# Antibody recognition of a Pantoea DUF3574 protein

The target is a DUF3574 domain-containing protein from Pantoea.

Target sequence: MMMQTTLWFDLPSSASSAAGWSQFAERDITPHFPSPLTIYDGRGPQGNRKVLVLLHPADRASSESINALRDKFKNRFATQPVTRIDSLVCAAL

Starting antibody Fv, each chain numbered sequentially: VH: QVQLVQSGAEVKKPGASVKVSCKASGYTFSYYYMHWVRQAPGQGLEWMGNILPGTGYTNYAEKFKNRVTMTRDTSISTAYMELSRLRSDDTAVYYCARDTLSSDLLYWGQGTLVTVSS VL: DIVMTQSPLSLPVTPGEPASISCRSSQNLTEDGYPSLLEWYLQKPGQSPQLLIYKISERASGVPDRFSGSGSGTDFTLKISRVEAEDVGVYYCFQAFQYPYTFGQGTKVEIK

This is the structural model for those sequences.
């Protein structure tokens, strides 16, 4: 049994930047989560949203890393909290 | 209370290697990049690279990438910087510094003087 | 590499007077409108560097309000509204916009 975590990253609409998002992904997402992940482009009520989907063990270390990432994005972009959605899943790798 | 405590001063010959340690306390070691910055006598600050202790992921400044190795031991919350093939112009104080969520270097070690002389 | 150029490199001051230090980057650090990773550090004699300002204008915890940062694009400024004797040391600007991270050359502030 694995945990699937979905994170909603809302970028400031007037400040959305491929360079800023790419830098955050390269420095803070990929190095922390060597596990399989996918990033989608989406829309939310307040504009463009990056949606990160992770598969990870259902353990404390993974959860703490995810929450640190949420806090870092919020502080870096001075935005609303990053929504976190957890689902327990059966995954075949 | 966040603390970074570095190993003591070292004297080395040209061609040798040096490994400086930085023991961290007061925070979750794995979550924050540890940076290494050096300062030659009478000179400014120079960023050498960083490591993310949770995964061991590293970034090195091009100037150092063929001679520097940054590692860590998470069981004792200690980061290491090893510089090989030392030259006299590697004489410097070497600092470790932890970044924050804002990517700033808030917490600094006390510095480790490495002297390279023949 | 992004080159950070400070001016002046030496700044003698009289206590109680204002001081101003300029930092110019070789690339735009504020493009796209999100907070710039431009910072100011003070290294007092015999000490490790300490963070003064991050994100161009935000004071680090415990930093007196006589310190202020400003700027945009390639031009950034640190101001000390009234210099005190404890403010002596070398001031560095620093960018974390892209690897490798780089410091300015430093500005030595001393009492004349």
């Amino acid at each position: 049994m694995m945990m699937q975590t979905t994170l909603w990253f809302d970028l400031p609409s007037s400040a959305s930047s491929a360079a800023g998002w790419s830098q955050f992904a390269e420095r803070d997402i990929t190095p922390h989560f060597p596990s399989p992940l996918t990033i989608y482009d989406g829309r939310g009520p307040q504009g463009n949203r990056k949606v990160l989907v992770l598969l990870h063990p259902a353990d404390r270390a993974s959860s703490e890393s995810i929450n640190a990432l949420r806090d870092k994005f919020k502080n870096r972009f001075a935005t609303q909290p990053v929504t976190r959605i957890d689902s327990l899943v059966c995954a075949a790798l | 209370q966040v603390q970074l405590v570095q190993s003591g001063a070292e004297v080395k010959k040209p061609g040798a290697s040096v490994k400086v340690s930085c023991k961290a306390s007061g925070y979750t070691f794995s979550y924050y990049y540890m940076h290494w910055v050096r300062q030659a006598p009478g000179q400014g600050l120079e960023w050498m690279g960083n490591i993310l202790p949770g995964t061991g992921y590293t970034n090195y400044a091009e100037k150092f990438k063929n001679r520097v190795t940054m590692t860590r031991d998470t069981s004792i919350s200690t980061a290491y910087m090893e510089l090989s093939r030392l030259r006299s112009d590697d004489t410097a104080v070497y600092y470790c510094a932890r970044d924050t969520l804002s990517s700033d270097l808030l917490y600094w070690g006390q510095g480790t003087l490495v002297t390279v002389s023949s | 590499d992004i080159v950070m150029t400070q001016s002046p490199l030496s700044l003698p001051v009289t206590p109680g007077e204002p001081a101003s230090i300029s930092c110019r980057s070789s690339q735009n650090l504020t493009e796209d409108g999100y907070p710039s990773l431009l910072e100011w550090y003070l290294q007092k004699p015999g000490q490790s560097p300490q963070l003064l300002i991050y994100k161009i204008s935000e004071r680090a915890s415990g930093v007196p309000d006589r310190f202020s940062g400003s700027g945009s694009g390639t031009d950034f400024t640190l101001k000390i509204s009234r210099v005190e004797a404890e403010d002596v040391g070398v001031y560095y600007c620093f960018q974390a916009f892209q690897y490798p991270y780089t410091f300015g050359q430093g500005t030595k502030v001393e009492i004349k």

All structures and binding outcomes here are computed predictions, not measurements.

## 1. VH 52 and VL 31

The first variant replaces L with V at VH position 52 and E with L at VL position 31. VH L52 rests against target P31 and H32, while VL E31 has no steady partner. The variant is predicted to bind far better than the starting design and becomes the baseline.

V52 keeps only H32, and L31 remains unengaged. VH T28 and S30 gain hydrogen bonds to target E64 and S65, suggesting a slight reseating, but neither replacement can be credited alone.

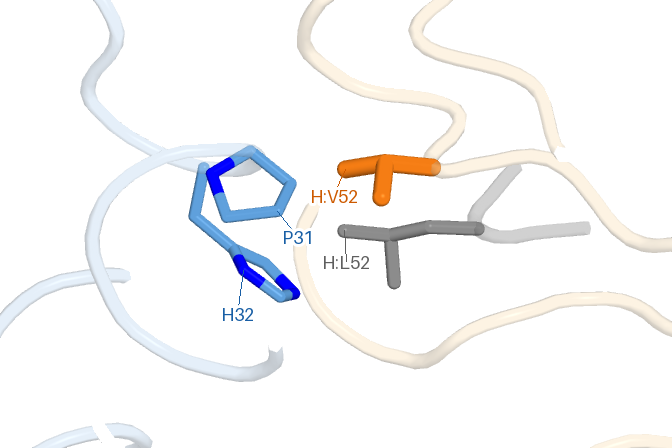
L to V at VH 52 beside target P31 and H32, with old side chains gray, new ones orange and target residues blue. Throughout, dashed lines are the polar contacts of just the one model drawn; the text counts only contacts that most of the models share.

## 2. VH 28 and VL 35

T becomes S at VH position 28, and P becomes A at VL position 35. T28 packs against and hydrogen-bonds to target E64; P35 touches target R76. Predicted affinity stands above the baseline's, and both replacements are carried forward.

S28 preserves the hydrogen bond, while A35 adds a backbone-to-backbone bond with R76. Alanine has the amide hydrogen that proline lacks, which may help offset a lost salt bridge between VH D99 and target K72.

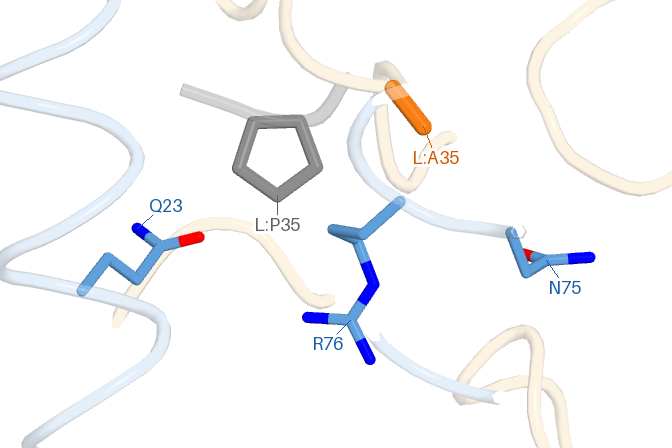
P to A at VL 35, with target Q23, N75 and R76.

## 3. VH 52 and 102

The replacements, both in VH, are V to I at position 52, which touches target H32, and S to D at position 102, which hydrogen-bonds to target N75. Think of them as a large predicted downgrade.

I52 still meets H32. D102 keeps N75 and forms a salt bridge with target R76, but lies near target D28. Repulsion there, or isoleucine's extra bulk, may outweigh the bridge.

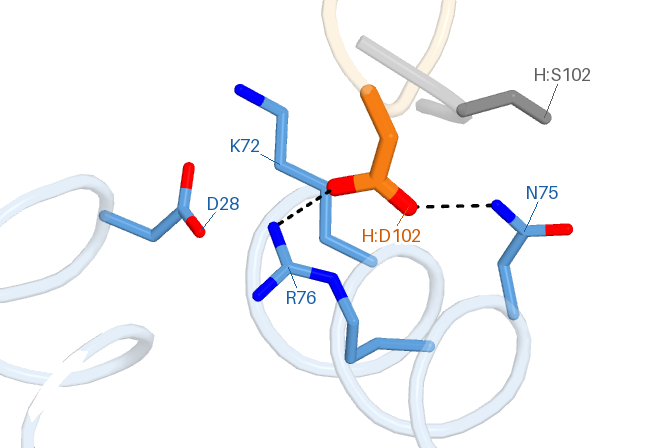
S to D at VH 102, with target D28, K72, N75 and R76.

## 4. VH 52 and 106

In VH, V returns to L at position 52, beside target H32, and L becomes D at position 106, which has no lasting contact. The variant is modelled as a worse binder than the baseline.

L52 regains target P31, but VH Y31 and Y33 lose their packing against H32. Leucine may displace these neighbors, although D106, still unengaged, could act indirectly.

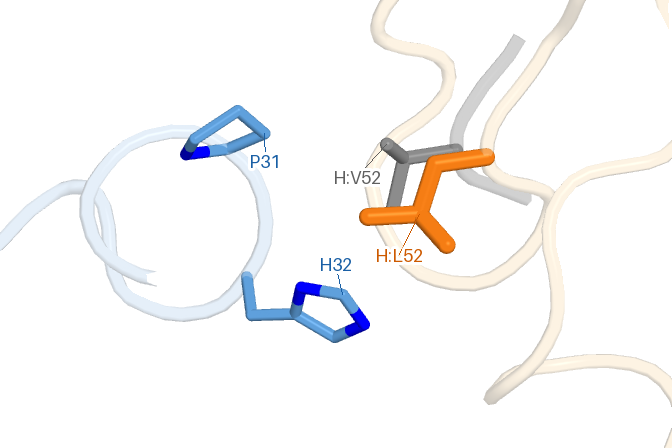
V to L at VH 52, with target P31 and H32.

## 5. VH 33 and 52

Here VH takes Y to F at position 33 and V to L at position 52. Both old residues touch target H32, and Y33 hydrogen-bonds to the backbone of target R27. Computed affinity falls below the baseline's.

Lacking the hydroxyl, F33 loses that bond and packs against target P31. VH Y31 again loses its H32 packing alongside L52, so either replacement may be responsible.

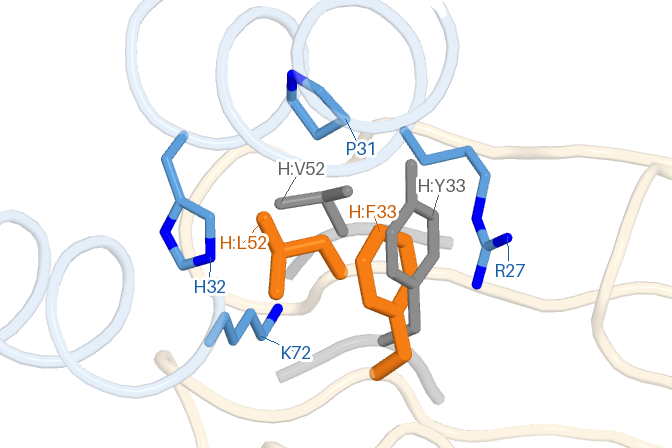
Y to F at VH 33 and V to L at VH 52, with target R27, P31, H32 and K72.

## 6. VH 33 and VL 34

Y becomes E at VH position 33, and Y becomes N at VL position 34. The first tyrosine engages target R27 and H32. The second lies against target G20, Q23, R76 and F77, hydrogen-bonding to Q23 and R76. The pair amounts to a steep downgrade in predicted binding.

E33 hydrogen-bonds to H32 but loses R27 and brings negative charge near target D28. N34 reaches only R76. Repulsion and lost aromatic packing probably both contribute.

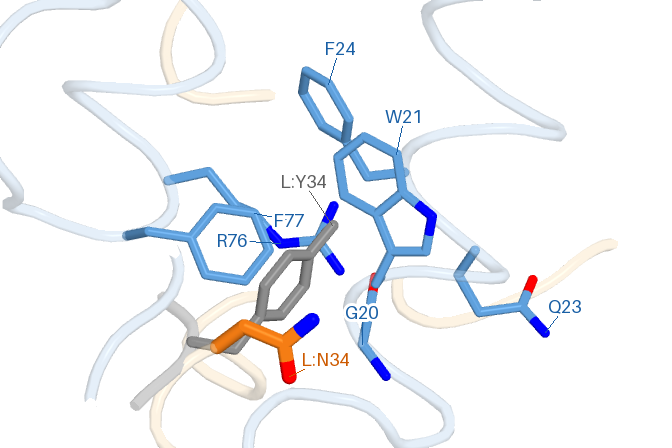
Y to N at VL 34, with target G20, W21, Q23, F24, R76 and F77.

## 7. VL 35 and 98

VL receives A to Y at position 35 and Q to I at position 98. A35 packs and pairs backbones with target R76; Q98 grazes target R27. The variant is expected to bind about as well as the baseline, which is retained.

Y35 still touches R76 but directs its backbone bond to target Q23, and I98 stays peripheral. The salt bridge from VH D99 to target K72 returns as VH S103 releases R76, so gains and losses seem to cancel.

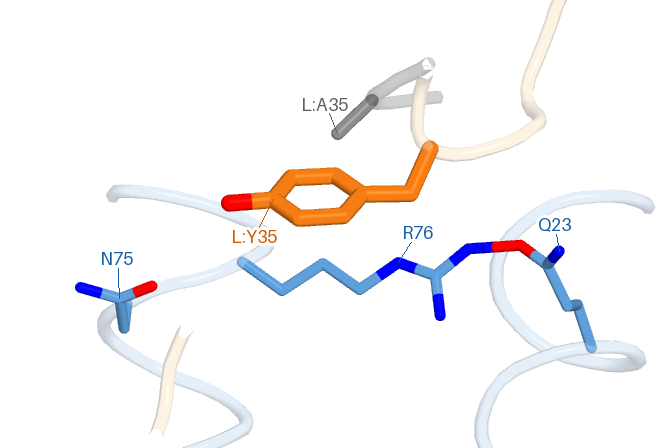
A to Y at VL 35, with target Q23, N75 and R76 and the old binder overlaid on the new pose.

## 8. VH 33 and VL 99

This variant has Y to L at VH position 33 and Y to H at VL position 99. Both tyrosines contact target R27, and Y33 also meets target H32. Predicted affinity stands far below the baseline's.

L33 keeps H32 but cannot hydrogen-bond through its side chain, and H99 only brushes R27 and target P31. Loosening both holds on R27 is a plausible cause.

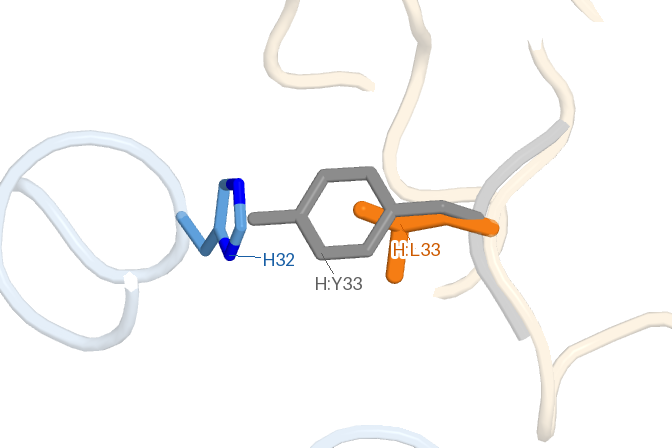
Y to L at VH 33, with target H32 and the old binder overlaid on the new pose.

## 9. VH 52 and VL 34

V becomes Y at VH position 52, next to target H32, and Y becomes W at VL position 34, amid target G20, Q23, R76 and F77. Consider this a large predicted downgrade.

The complex cannot be placed reliably, so its contacts offer no explanation. Either larger ring might crowd its site.

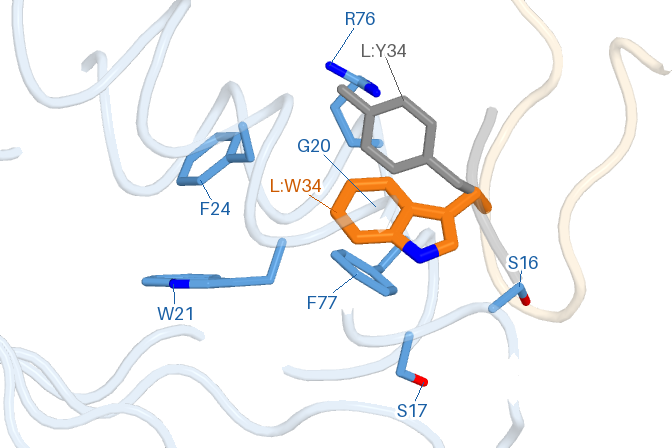
Y to W at VL 34, with target S16, S17, G20, W21, F24, R76 and F77.

## 10. VH 57 and 103

The VH replacements are Y to H at position 57, which rests on target P31, and S to D at position 103, which hydrogen-bonds to target R76. The variant is a better predicted binder and becomes the baseline.

H57 keeps P31. D103 forms salt bridges with target K72 and R76, and VH D99 regains K72. Like the earlier D102, D103 lies near target D28, but reaching both basic residues may compensate. The share due to H57 is unknown.

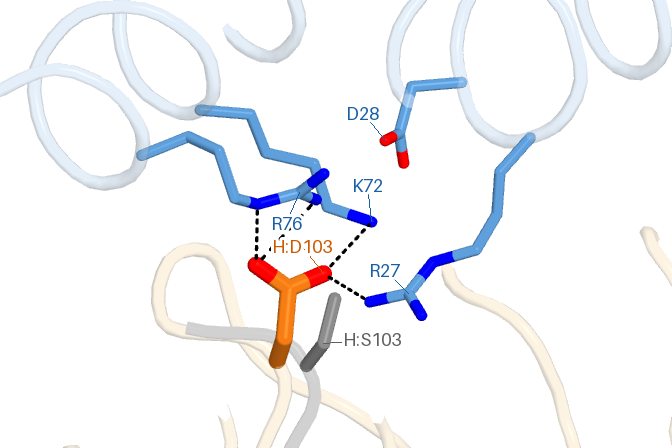
S to D at VH 103, with target R27, D28, K72 and R76.

## 11. VL 32 and 36

In VL, D becomes E at position 32 and S becomes T at position 36. D32 touches target S14 and bonds to it through the backbone; S36 has no steady partner. Modelled affinity is about level with the baseline's, and neither replacement is kept.

E32 adds a backbone hydrogen bond to target S16, while T36 stays unengaged. This edge appears to tolerate conservative changes.

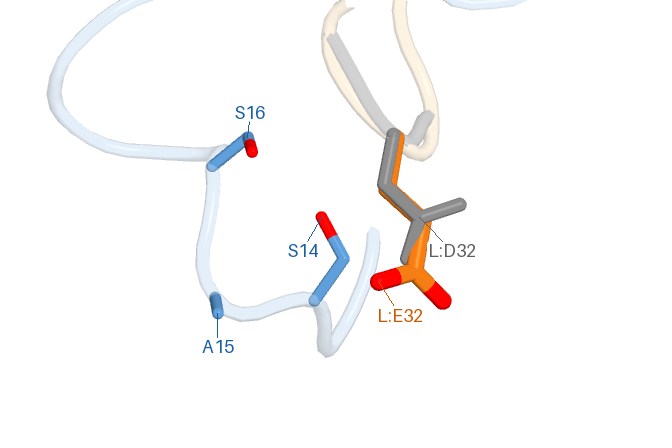
D to E at VL 32, with target S14, A15 and S16.

## 12. VH 31 and VL 99

Y becomes T at VH position 31, and Y becomes E at VL position 99. VH Y31 lies against target H32, S65, A68 and K72, with a backbone bond to H32; Y99 covers target R27. Think of the pair as roughly neutral for predicted binding, leaving the baseline unchanged.

T31 only skims the target, and E99 has no steady contact. The contacts do not explain why so much packing is dispensable.

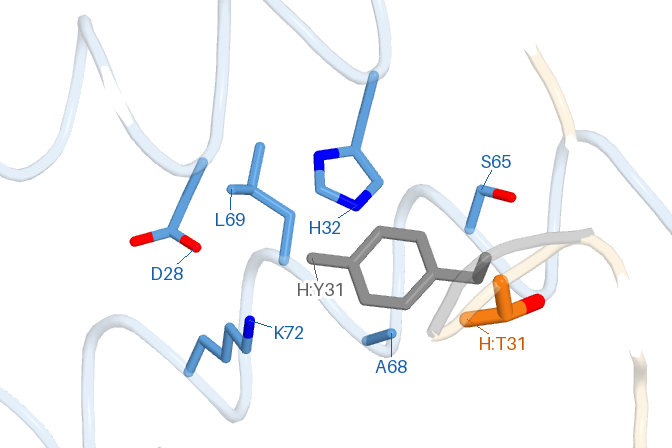
Y to T at VH 31, with target D28, H32, S65, A68, L69 and K72.

## 13. VH 33 and 57

VH takes Y to K at position 33, which engages target R27 and H32, and H to F at position 57, which touches target P31. The variant is predicted to bind less well than the baseline.

F57 retains P31. K33 keeps the R27 backbone bond and pairs with target D28, but loses H32 and approaches target K72, whose bridge to VH D99 disappears. With opposite charges nearby, this position seems to suit neither acid nor base.

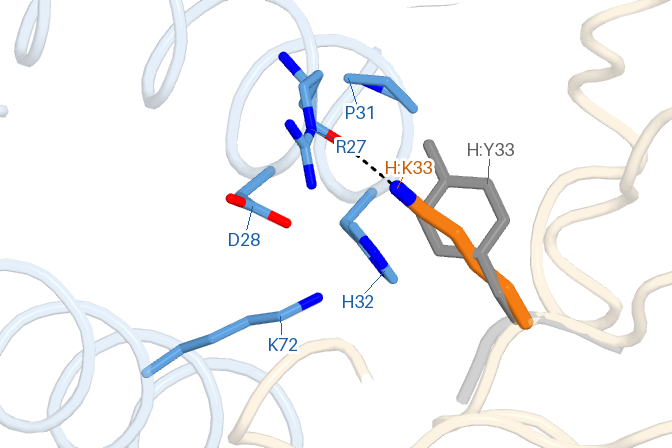
Y to K at VH 33, with target R27, D28, P31, H32 and K72.

## 14. VH 31 and 55

The VH replacements are Y to H at position 31 and T to S at position 55. Y31 spans target H32, S65, A68 and K72; T55 touches target H32 and P34 and hydrogen-bonds to the target's P31 backbone. Expected affinity stands below the baseline's.

H31 turns to target E64 and S65, while S55 keeps P31 and P34. Both release H32, and since threonine at 31 was tolerated, this combined loss may be what matters.

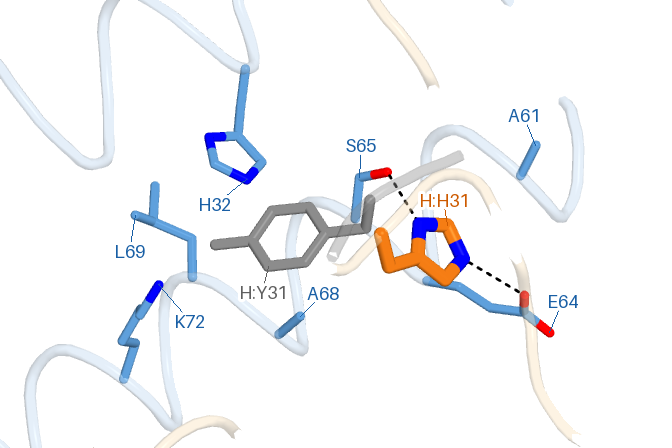
Y to H at VH 31, with target H32, A61, E64, S65, A68, L69 and K72.

## 15. VH 31 and VL 55

Y becomes N at VH position 31, which packs from target H32 across to K72, and K becomes E at VL position 55, which hydrogen-bonds to the backbone of target N75. Read this as a predicted downgrade.

N31 bonds only to target S65, E55 disengages, and VH L101 loses its backbone bond to N75. Glutamate cannot donate a hydrogen bond as lysine does, so the loss around N75 may contribute.

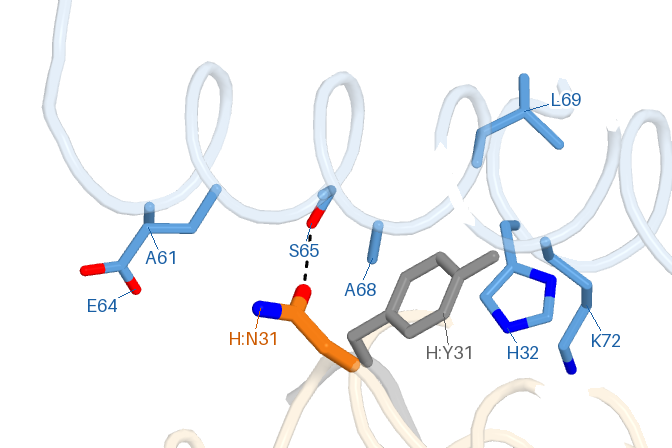
Y to N at VH 31, with target H32, A61, E64, S65, A68, L69 and K72.

## The resulting design

Variant 10 is the overall best, predicted to bind far better than the start, with a confidently modelled interface. It carries S28, V52, H57 and D103 in VH, and L31 and A35 in VL.

Final sequence: VH: QVQLVQSGAEVKKPGASVKVSCKASGYSFSYYYMHWVRQAPGQGLEWMGNIVPGTGHTNYAEKFKNRVTMTRDTSISTAYMELSRLRSDDTAVYYCARDTLSDDLLYWGQGTLVTVSS VL: DIVMTQSPLSLPVTPGEPASISCRSSQNLTLDGYASLLEWYLQKPGQSPQLLIYKISERASGVPDRFSGSGSGTDFTLKISRVEAEDVGVYYCFQAFQYPYTFGQGTKVEIK

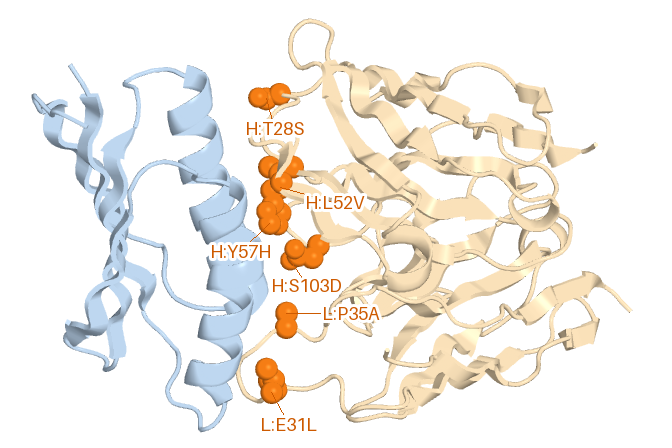
The final complex, target pale blue and binder pale orange, with side chains that differ from the start as orange spheres.

## What the target favors

Because the replacements come in pairs, individual preferences remain inferences. The predictions favor tyrosine at VH 33, bonding to the target's R27 backbone and covering H32, with compact valine at VH 52 and threonine at VH 55 alongside. They favor tyrosine at VL 34 against the target's Q23, R76 and F77, and a free backbone amide at VL 35. Acidic side chains at VH 99 and 103 complement target K72 and R76, while lysine at VL 55 suits the target's N75 backbone.

VL 32, 36, 98 and 99 appear more permissive, and VH 31 accepts threonine. The predictions argue against enlarging VH 52, replacing the tyrosine at VH 33 or VL 34, and placing an acid near target D28 unless it also reaches both K72 and R76.